Engineer: How does a small protein grip a site that combines a strand's backbone hydrogen-bonding groups, greasy side chains and charged ones? The target is a DUF5655 domain-containing protein from Bacteroidota: MIKNQLLRYKIERGQKKSRFLHRAYEYKNLKKVGVIFSIQDLKKHAAVKQFIKTLEGDGIEVKTLAYKPKDTQNFEFYFDFFEDKDFGIFAQVKSHHVLTFLEQKLEYLFCLDDNLNLYMQYLLVNAHSTTRIGAYQEEPKHGRYFELMVKPKVSGDTEILVKEIMYYVRKISGNEH

The starting design is a 76-residue minibinder: MYIKRESVDIEGKDETFLYAIIDDEFPESVIYFTVTEDTSPEFIEFKFKSYGIKPLPKPGFVTLEEVLEDLKKARQ

Backbone model:
């Protein structure tokens, strides 16, 4: 319980601190982006891999960090990941992967979770990013973590979410079409 | 494309304005963004320019000037 209270404190502090770093980037000019998500199943894993391939195919460097919940299947580590134990009892970050990710300077930060756990909230507000993009959040207060939210016709499907994210972000790069 | 004001969530002095970007060509999905005291006016201006947002004189639909005014309210 103390861990979650301190995480919430760090989330609020991070959100206030991040408020003054916004910049606008066109998709066509992106150089480095982040992708965060919670590990769930093989279908989500495949959708995230394809999303990253699409970004890299457009010439963008992608930094990925995943949260691995308890009881999720552990397959060959395609993504850097962290677990609950990588945050100490006082919510201190103990993972090299998390620390390295938080030091990255990112233009866009994509969060591919339909519902935000405390770790995704923590990463969204403490990463060095200027434009945070993700799924529409039913909890109204969670909308504050994103500059752009996509609500696809079919919720809960990561493959559909990332395809629609790509549709909309590519339109940012121009007003033609 | 058009921007519609969806809601205002007020929690003490913190106001959060929620907007929908409506794309006539892809009605199956809707894109959202928020405006709070933290939102930069450049990011708002960029959205209007990048998506080619046009005014629509119907209730609920907003112009750039109206969204920037909402930002001023959020910063009070």
């Amino acid at each position: 319980m103390i861990k979650n209270q301190l995480l919430r404190y760090k989330i609020e502090r991070g959100q206030k601190k991040s408020r003054f770093l916004h910049r606008a980037y066109e998709y066509k000019n992106l150089k480095k982006v982040g992708v965060i998500f919670s590990i769930q199943d093989l279908k989500k894993h495949a959708a995230v891999k394809q999303f990253i391939k699409t970004l890299e195919g457009d010439g963008i460097e992608v930094k990925t960090l995943a949260y691995k919940p308890k009881d999720t299947q552990n397959f060959e580590f395609y993504f850097d990941f962290f677990e609950d134990k990588d945050f100490g009892i006082f919510a201190q970050v103990k993972s090299h992967h998390v620390l390295t990710f938080l030091e990255q300077k990112l233009e866009y930060l994509f969060c591919l979770d339909d519902n935000l756990n405390l770790y995704m909230q923590y990463l969204l507000v403490n990463a060095h990013s200027t434009t945070r993009i993700g799924a529409y959040q039913e909890e109204p207060k969670h909308g504050r973590y994103f500059e752009l939210m996509v609500k696809p016709k079919v919720s809960g499907d990561t493959e559909i979410l990332v395809k629609e994210i790509m549709y909309y972000v590519r339109k940012i790069s121009g007003n033609e079409h | 494309m058009y921007i519609k004001r969806e809601s205002v969530d007020i929690e003490g002095k913190d106001e959060t304005f929620l907007y929908a970007i409506i794309d006539d060509e892809f009605p199956e999905s809707v894109i959202y963004f928020t405006v709070t005291e933290d939102t930069s006016p450049e990011f708002i201006e960029f959205k209007f320019k990048s998506y080619g947002i046009k005014p629509l004189p119907k209730p609920g639909f907003v112009t750039l000037e109206e969204v920037l005014e909402d930002l001023k309210k959020a910063r009070q």

Analyst: It pairs its third strand with a target strand, while its first helix and loops cover the surrounding surface. All structures here are computed, and each effect is a prediction about the interface rather than a measurement.

Engineer: How would binding shift if the binder took on E15I?

Analyst: It would probably strengthen. On the binder's second strand, E15 has no stable contact, while isoleucine grazes target R144. Binder T16, T36 and E37 now engage that arginine through a hydrogen bond, packing and a salt bridge, though T34 loses its hydrogen bond to target G143. A beta-branched residue may steady the strand and position its neighbours. This variant becomes the incumbent, the design that further mutations build on.

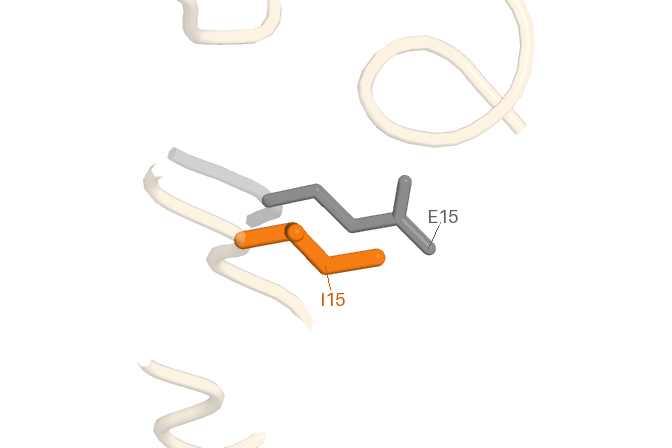
E15I, with the old side chain gray and the new one orange; target residues, blue in close-ups, are too distant to appear here. The close-ups each come from a single predicted structure, whose polar contacts are dashed; a bond that most other predictions lack is treated as absent in the text.

Engineer: Is the D9Y variant a stronger binder?

Analyst: No, it is predicted to bind about as well. On the first strand, aspartate rests against target P140, and tyrosine reaches K141 too. Binder T34 regains its bond to target G143 while binder T16 loses its bond to R144, so the changes may offset each other. The incumbent stays.

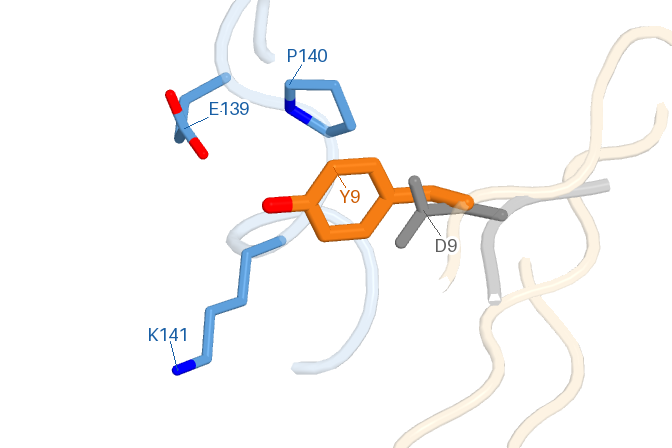
D9Y beside target E139, P140 and K141.

Engineer: What happens when the binder carries E28S?

Analyst: Binding probably stays level. The loop glutamate lies against target K153, which the shorter serine only brushes. Contacts elsewhere come and go, and that side-chain packing seems dispensable. The incumbent keeps E28.

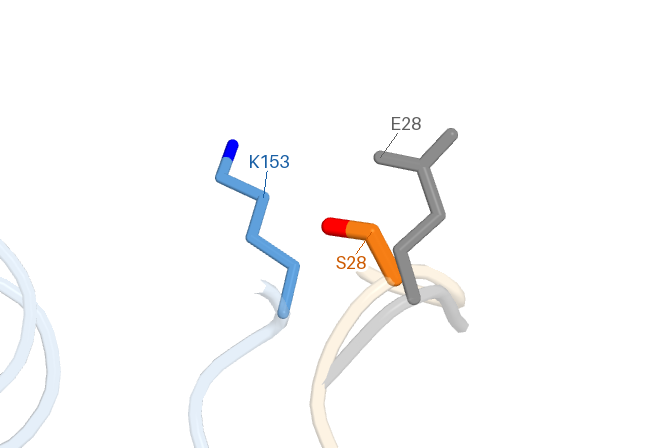
E28S beside target K153.

Engineer: What's the likely effect of I31L?

Analyst: Likely a large gain in binding. Both side chains sit on the third strand against target L148 and Y168. Binder Y51 gains packing with Y168, and binder K47 loses a hydrogen bond to the backbone of target E147. Leucine branches farther from the backbone and may fit this hydrophobic patch better, though the contacts don't explain so large an effect. I31L joins E15I in the incumbent.

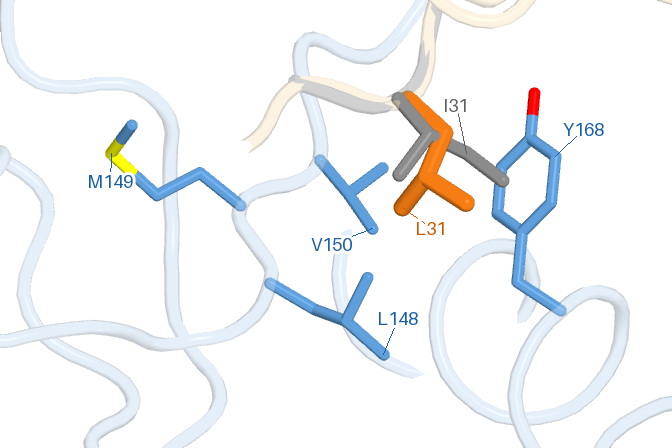
I31L with target L148, M149, V150 and Y168.

Engineer: Does F33M strengthen the binder's hold?

Analyst: No, predicted binding gets much weaker. F33, also on the third strand, only skims target E147 and L148, yet with methionine the binder cannot be placed reliably. The rigid ring may brace the pairing strand in a way a flexible chain cannot. F33 stays.

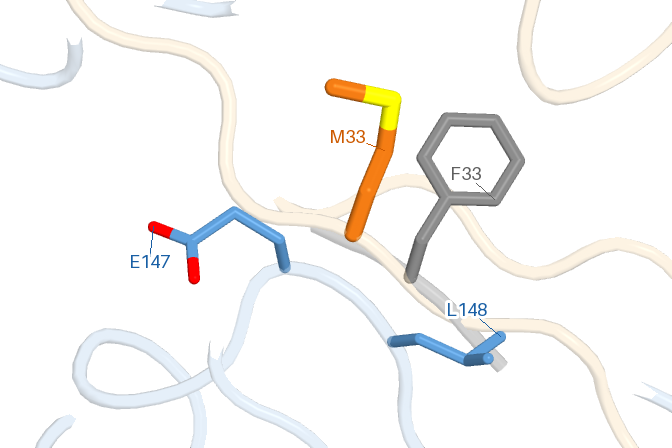
F33M near target E147 and L148.

Engineer: Is the interaction likely to be reinforced by D23P?

Analyst: No, likely undermined severely. The loop aspartate hydrogen-bonds to target Y167, whereas proline merely grazes Y168. Binder F26 also comes away from target E164 and Y167, and binder E28 from K153. Proline removes a hydrogen-bonding side chain and restricts the backbone, plausibly distorting the whole loop. D23 stays.

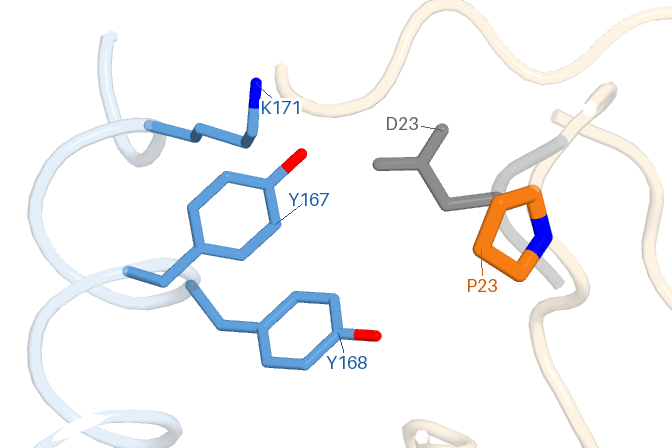
D23P with target Y167, Y168 and K171.

Engineer: How would binding shift with F43Y?

Analyst: It would probably not shift. On the first helix, either ring meets target A24 and E147, although tyrosine loses the contact with R23. The added hydroxyl finds no evident partner, and the incumbent keeps F43.

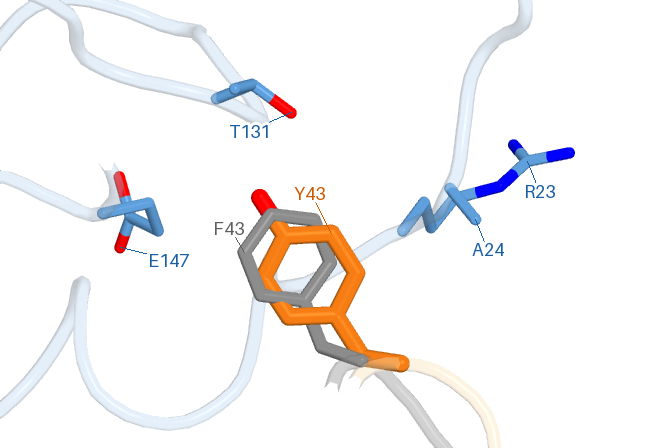
F43Y among target R23, A24, T131 and E147.

Engineer: Is the E42D variant a stronger binder?

Analyst: No, it is expected to bind about as well. Neither acid at this helix position touches the target consistently, and shortening the side chain preserves its charge. Binder F46 picks up target S173 without apparent benefit. E42 stays.

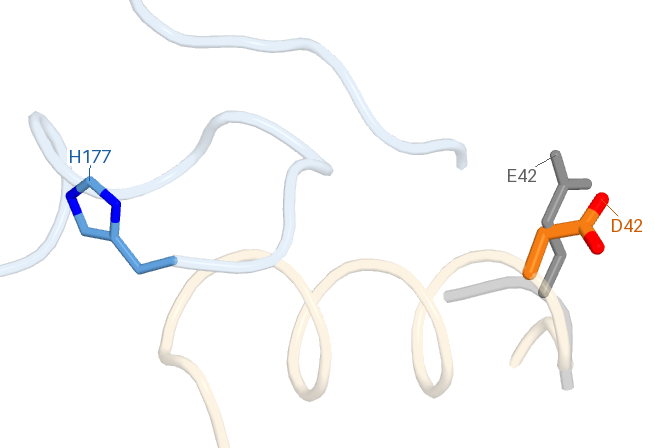
E42D with target H177.

Engineer: What happens to binding with D14Q?

Analyst: It probably deteriorates sharply. D14, on the second strand, makes only glancing contact with target R144, but the glutamine variant has no dependable bound arrangement. Opposite charges attract without close packing, so neutralizing the aspartate may cost more than its contact suggests. D14 stays.

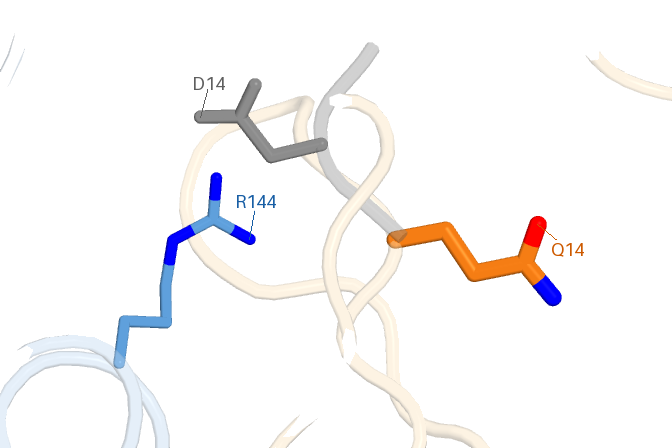
D14Q near target R144, with the variant laid onto the incumbent's pose.

Engineer: What's the likely effect of I15A together with D23N?

Analyst: Likely a loss in binding. Alanine gives up the light touch on target R144. Asparagine keeps the hydrogen bond to target Y167, but binder F26 loses its packing with E164. A less stable strand or the loop's lost charge could be responsible, and the pair doesn't separate them. Neither is kept.

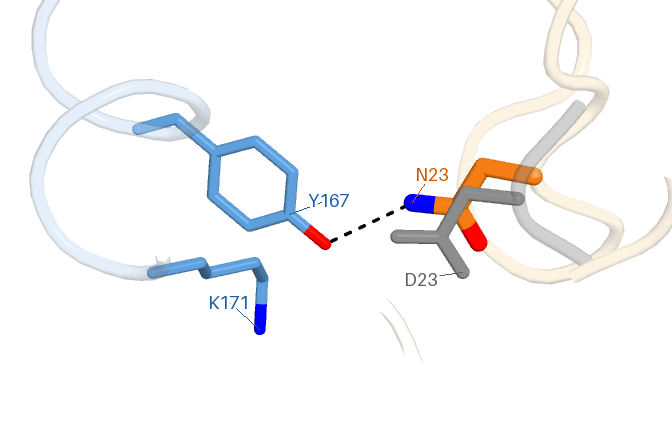
D23N beside target Y167 and K171.

Engineer: Do E11D and F26V together strengthen the hold?

Analyst: No, modelled binding gets far weaker, with no trustworthy placement of the binder. In the incumbent, first-strand E11 brushes target K141, and the loop ring of F26 lies against target E164 and Y167. Valine would cover much less of that helix, which makes it a suspect, but neither mutation is isolated. Both are dropped.

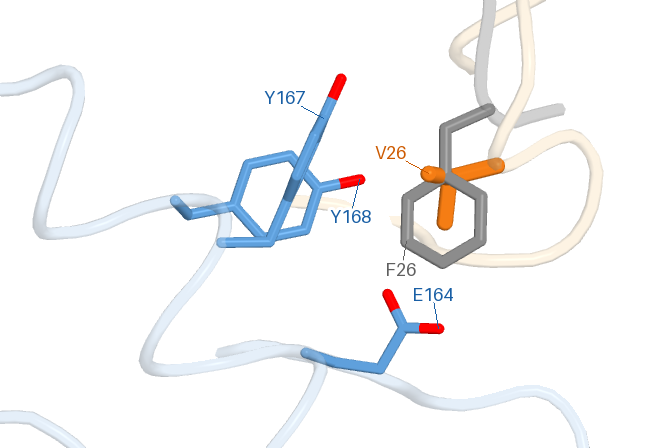
F26V with target E164, Y167 and Y168.

Engineer: Is I15V likely to reinforce the interaction?

Analyst: No, it is likely left as is. Where isoleucine grazes target R144, valine makes a hydrogen bond to it through the backbone. Both residues are beta-branched, unlike glutamate and alanine, which fits the idea that this position supports the strand. The incumbent keeps I15.

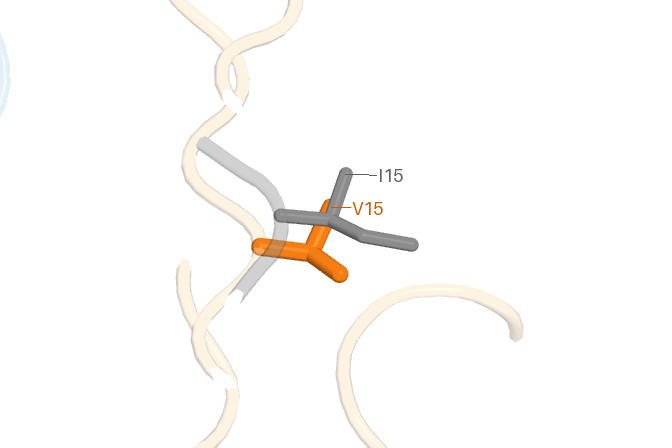
I15V, with no target residue near enough to draw.

Engineer: How would binding shift if the binder took on S29N and F46W?

Analyst: It would likely weaken greatly. Loop residue S29 hydrogen-bonds to target E164 and Y168; asparagine loses E164 and holds Y168 through packing and a backbone bond. On the helix, tryptophan keeps target A24 and I172 but trades E26 and G174 for Y25. A new salt bridge from binder D38 to target R19 apparently cannot compensate. Either larger residue may fit poorly, and neither is kept.

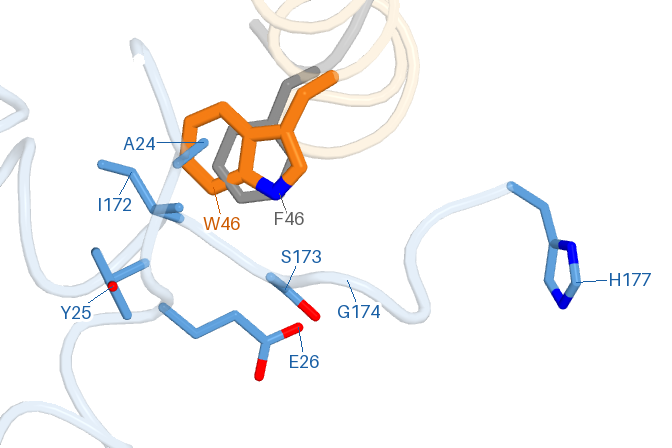
F46W with target residues including A24, Y25, E26, I172 and G174.

Engineer: Is the D14L variant a stronger binder?

Analyst: No, it's predicted to be weaker. Leucine skims target R144 as aspartate does, while binder F46 and Y51 lose packing with target G174 and Y168, respectively. Both neutral replacements fare worse, suggesting that the charge matters, though the contacts don't explain why glutamine costs more. D14 stays.

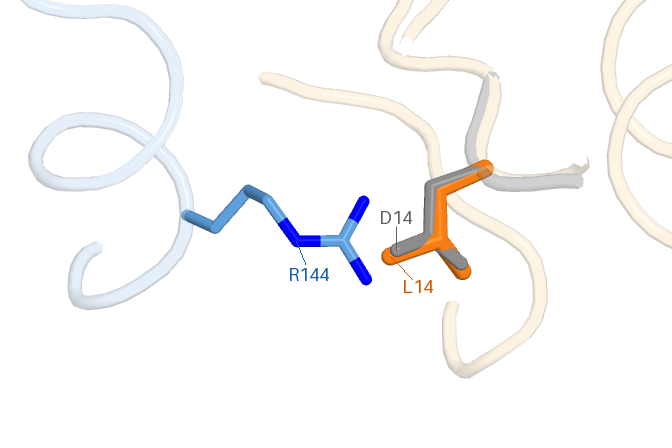
D14L near target R144.

Engineer: What happens when the binder carries E6D and D9Y?

Analyst: Binding probably improves. Position 6, on the first strand, has no lasting target contact with either acid. Tyrosine again extends the contact from target P140 to K141, while binder L18 gains target M149 and binder F46 gains S173. D9Y alone makes little difference before I31L is present, so the gain could reflect E6D, the combination or the changed background. Both mutations enter the incumbent.

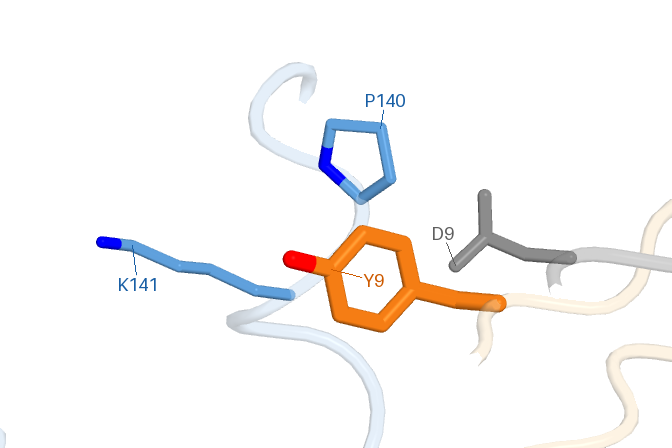
D9Y beside target P140 and K141.

Engineer: What's the likely effect of D38N?

Analyst: Likely no real change. The loop aspartate leans on target R19, whereas asparagine lightly touches Q15, S18, R19 and H22. Some packing is lost elsewhere, but the negative charge here seems unnecessary. The incumbent keeps D38.

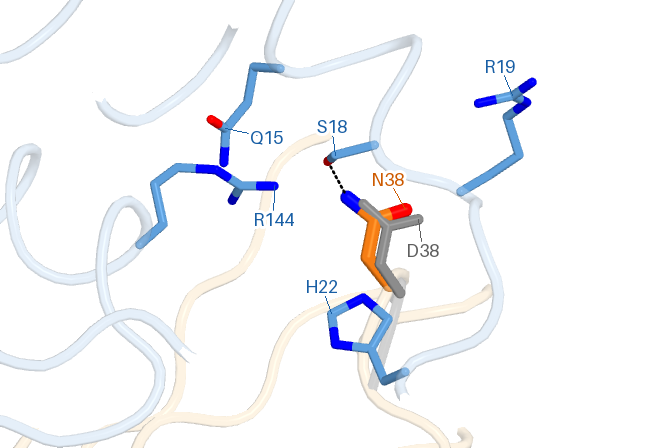
D38N among target Q15, S18, R19, H22 and R144.

Engineer: Does S50V strengthen the binder's hold?

Analyst: No, binding is expected to weaken. Both residues meet target I172 from the first helix, but serine also hydrogen-bonds to the backbone of S173 and G174. Valine has no hydroxyl to satisfy those groups, which plausibly explains the loss. The backbone pairing of binder T34 with target E147 disappears too. S50 stays.

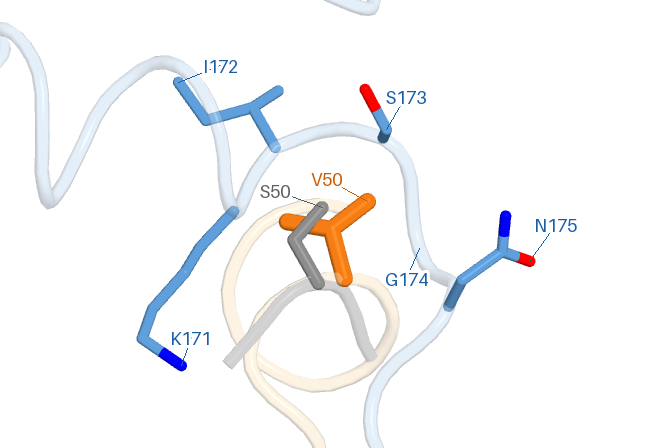
S50V beside the target stretch from K171 to N175.

Engineer: Is the interaction likely to be reinforced by F26K with Y51F?

Analyst: No, likely left as is. The loop lysine still lies along target Y167 and forms a salt bridge with E164, so a ring appears optional there. On the helix, phenylalanine loses tyrosine's hydrogen bond to the backbone of target Y168, keeps the packing with Y168 and K171, and adds I172. The mutations may each be neutral or may cancel. The incumbent stands.

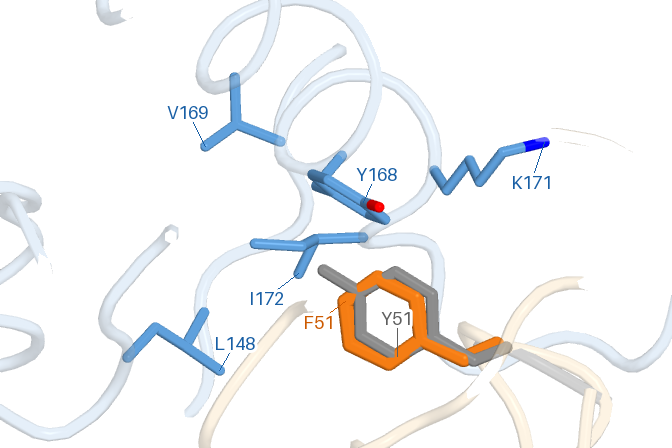
Y51F among target L148, Y168, V169, K171 and I172.

Engineer: Which design comes out best overall?

Analyst: The one carrying E6D, D9Y, E15I and I31L, which is predicted to bind far better than the start, with a confidently modelled interface: MYIKRDSVYIEGKDITFLYAIIDDEFPESVLYFTVTEDTSPEFIEFKFKSYGIKPLPKPGFVTLEEVLEDLKKARQ

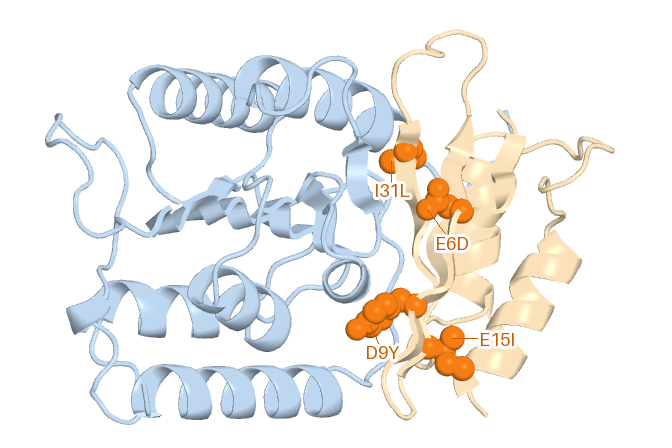
The final complex, with the target pale blue, the binder pale orange and side chains that differ from the start as orange spheres.

Engineer: So what does this target want from a binder?

Analyst: The predictions favor a strand whose V30, Y32 and T34 pair with the backbone of target K151, M149 and E147. Along it, they prefer leucine to isoleucine at binder position 31, against target L148 and Y168, and phenylalanine to methionine at 33. Near target R144, they favor aspartate at binder position 14 and a beta-branched residue at 15, with T16 and E37 supplying polar contacts. Binder D6 and Y9 are favored as a pair.

Against the target helix bearing E164, Y167 and Y168, the favored loop has hydrogen-bonding D23 and S29, plus a side chain at 26 long enough to reach along Y167. On the binder's helix, F46 covers target A24 and I172, an aromatic ring at 51 meets Y168 and K171, and S50 offers a hydroxyl to the target backbone. Binder positions 28, 38, 42 and 43 tolerate the replacements tried.

The predictions argue against neutralizing binder D14, putting proline at 23 or replacing S50 with valine. They also disfavor I15A with D23N, E11D with F26V, and S29N with F46W, although the blame within each pair remains unresolved.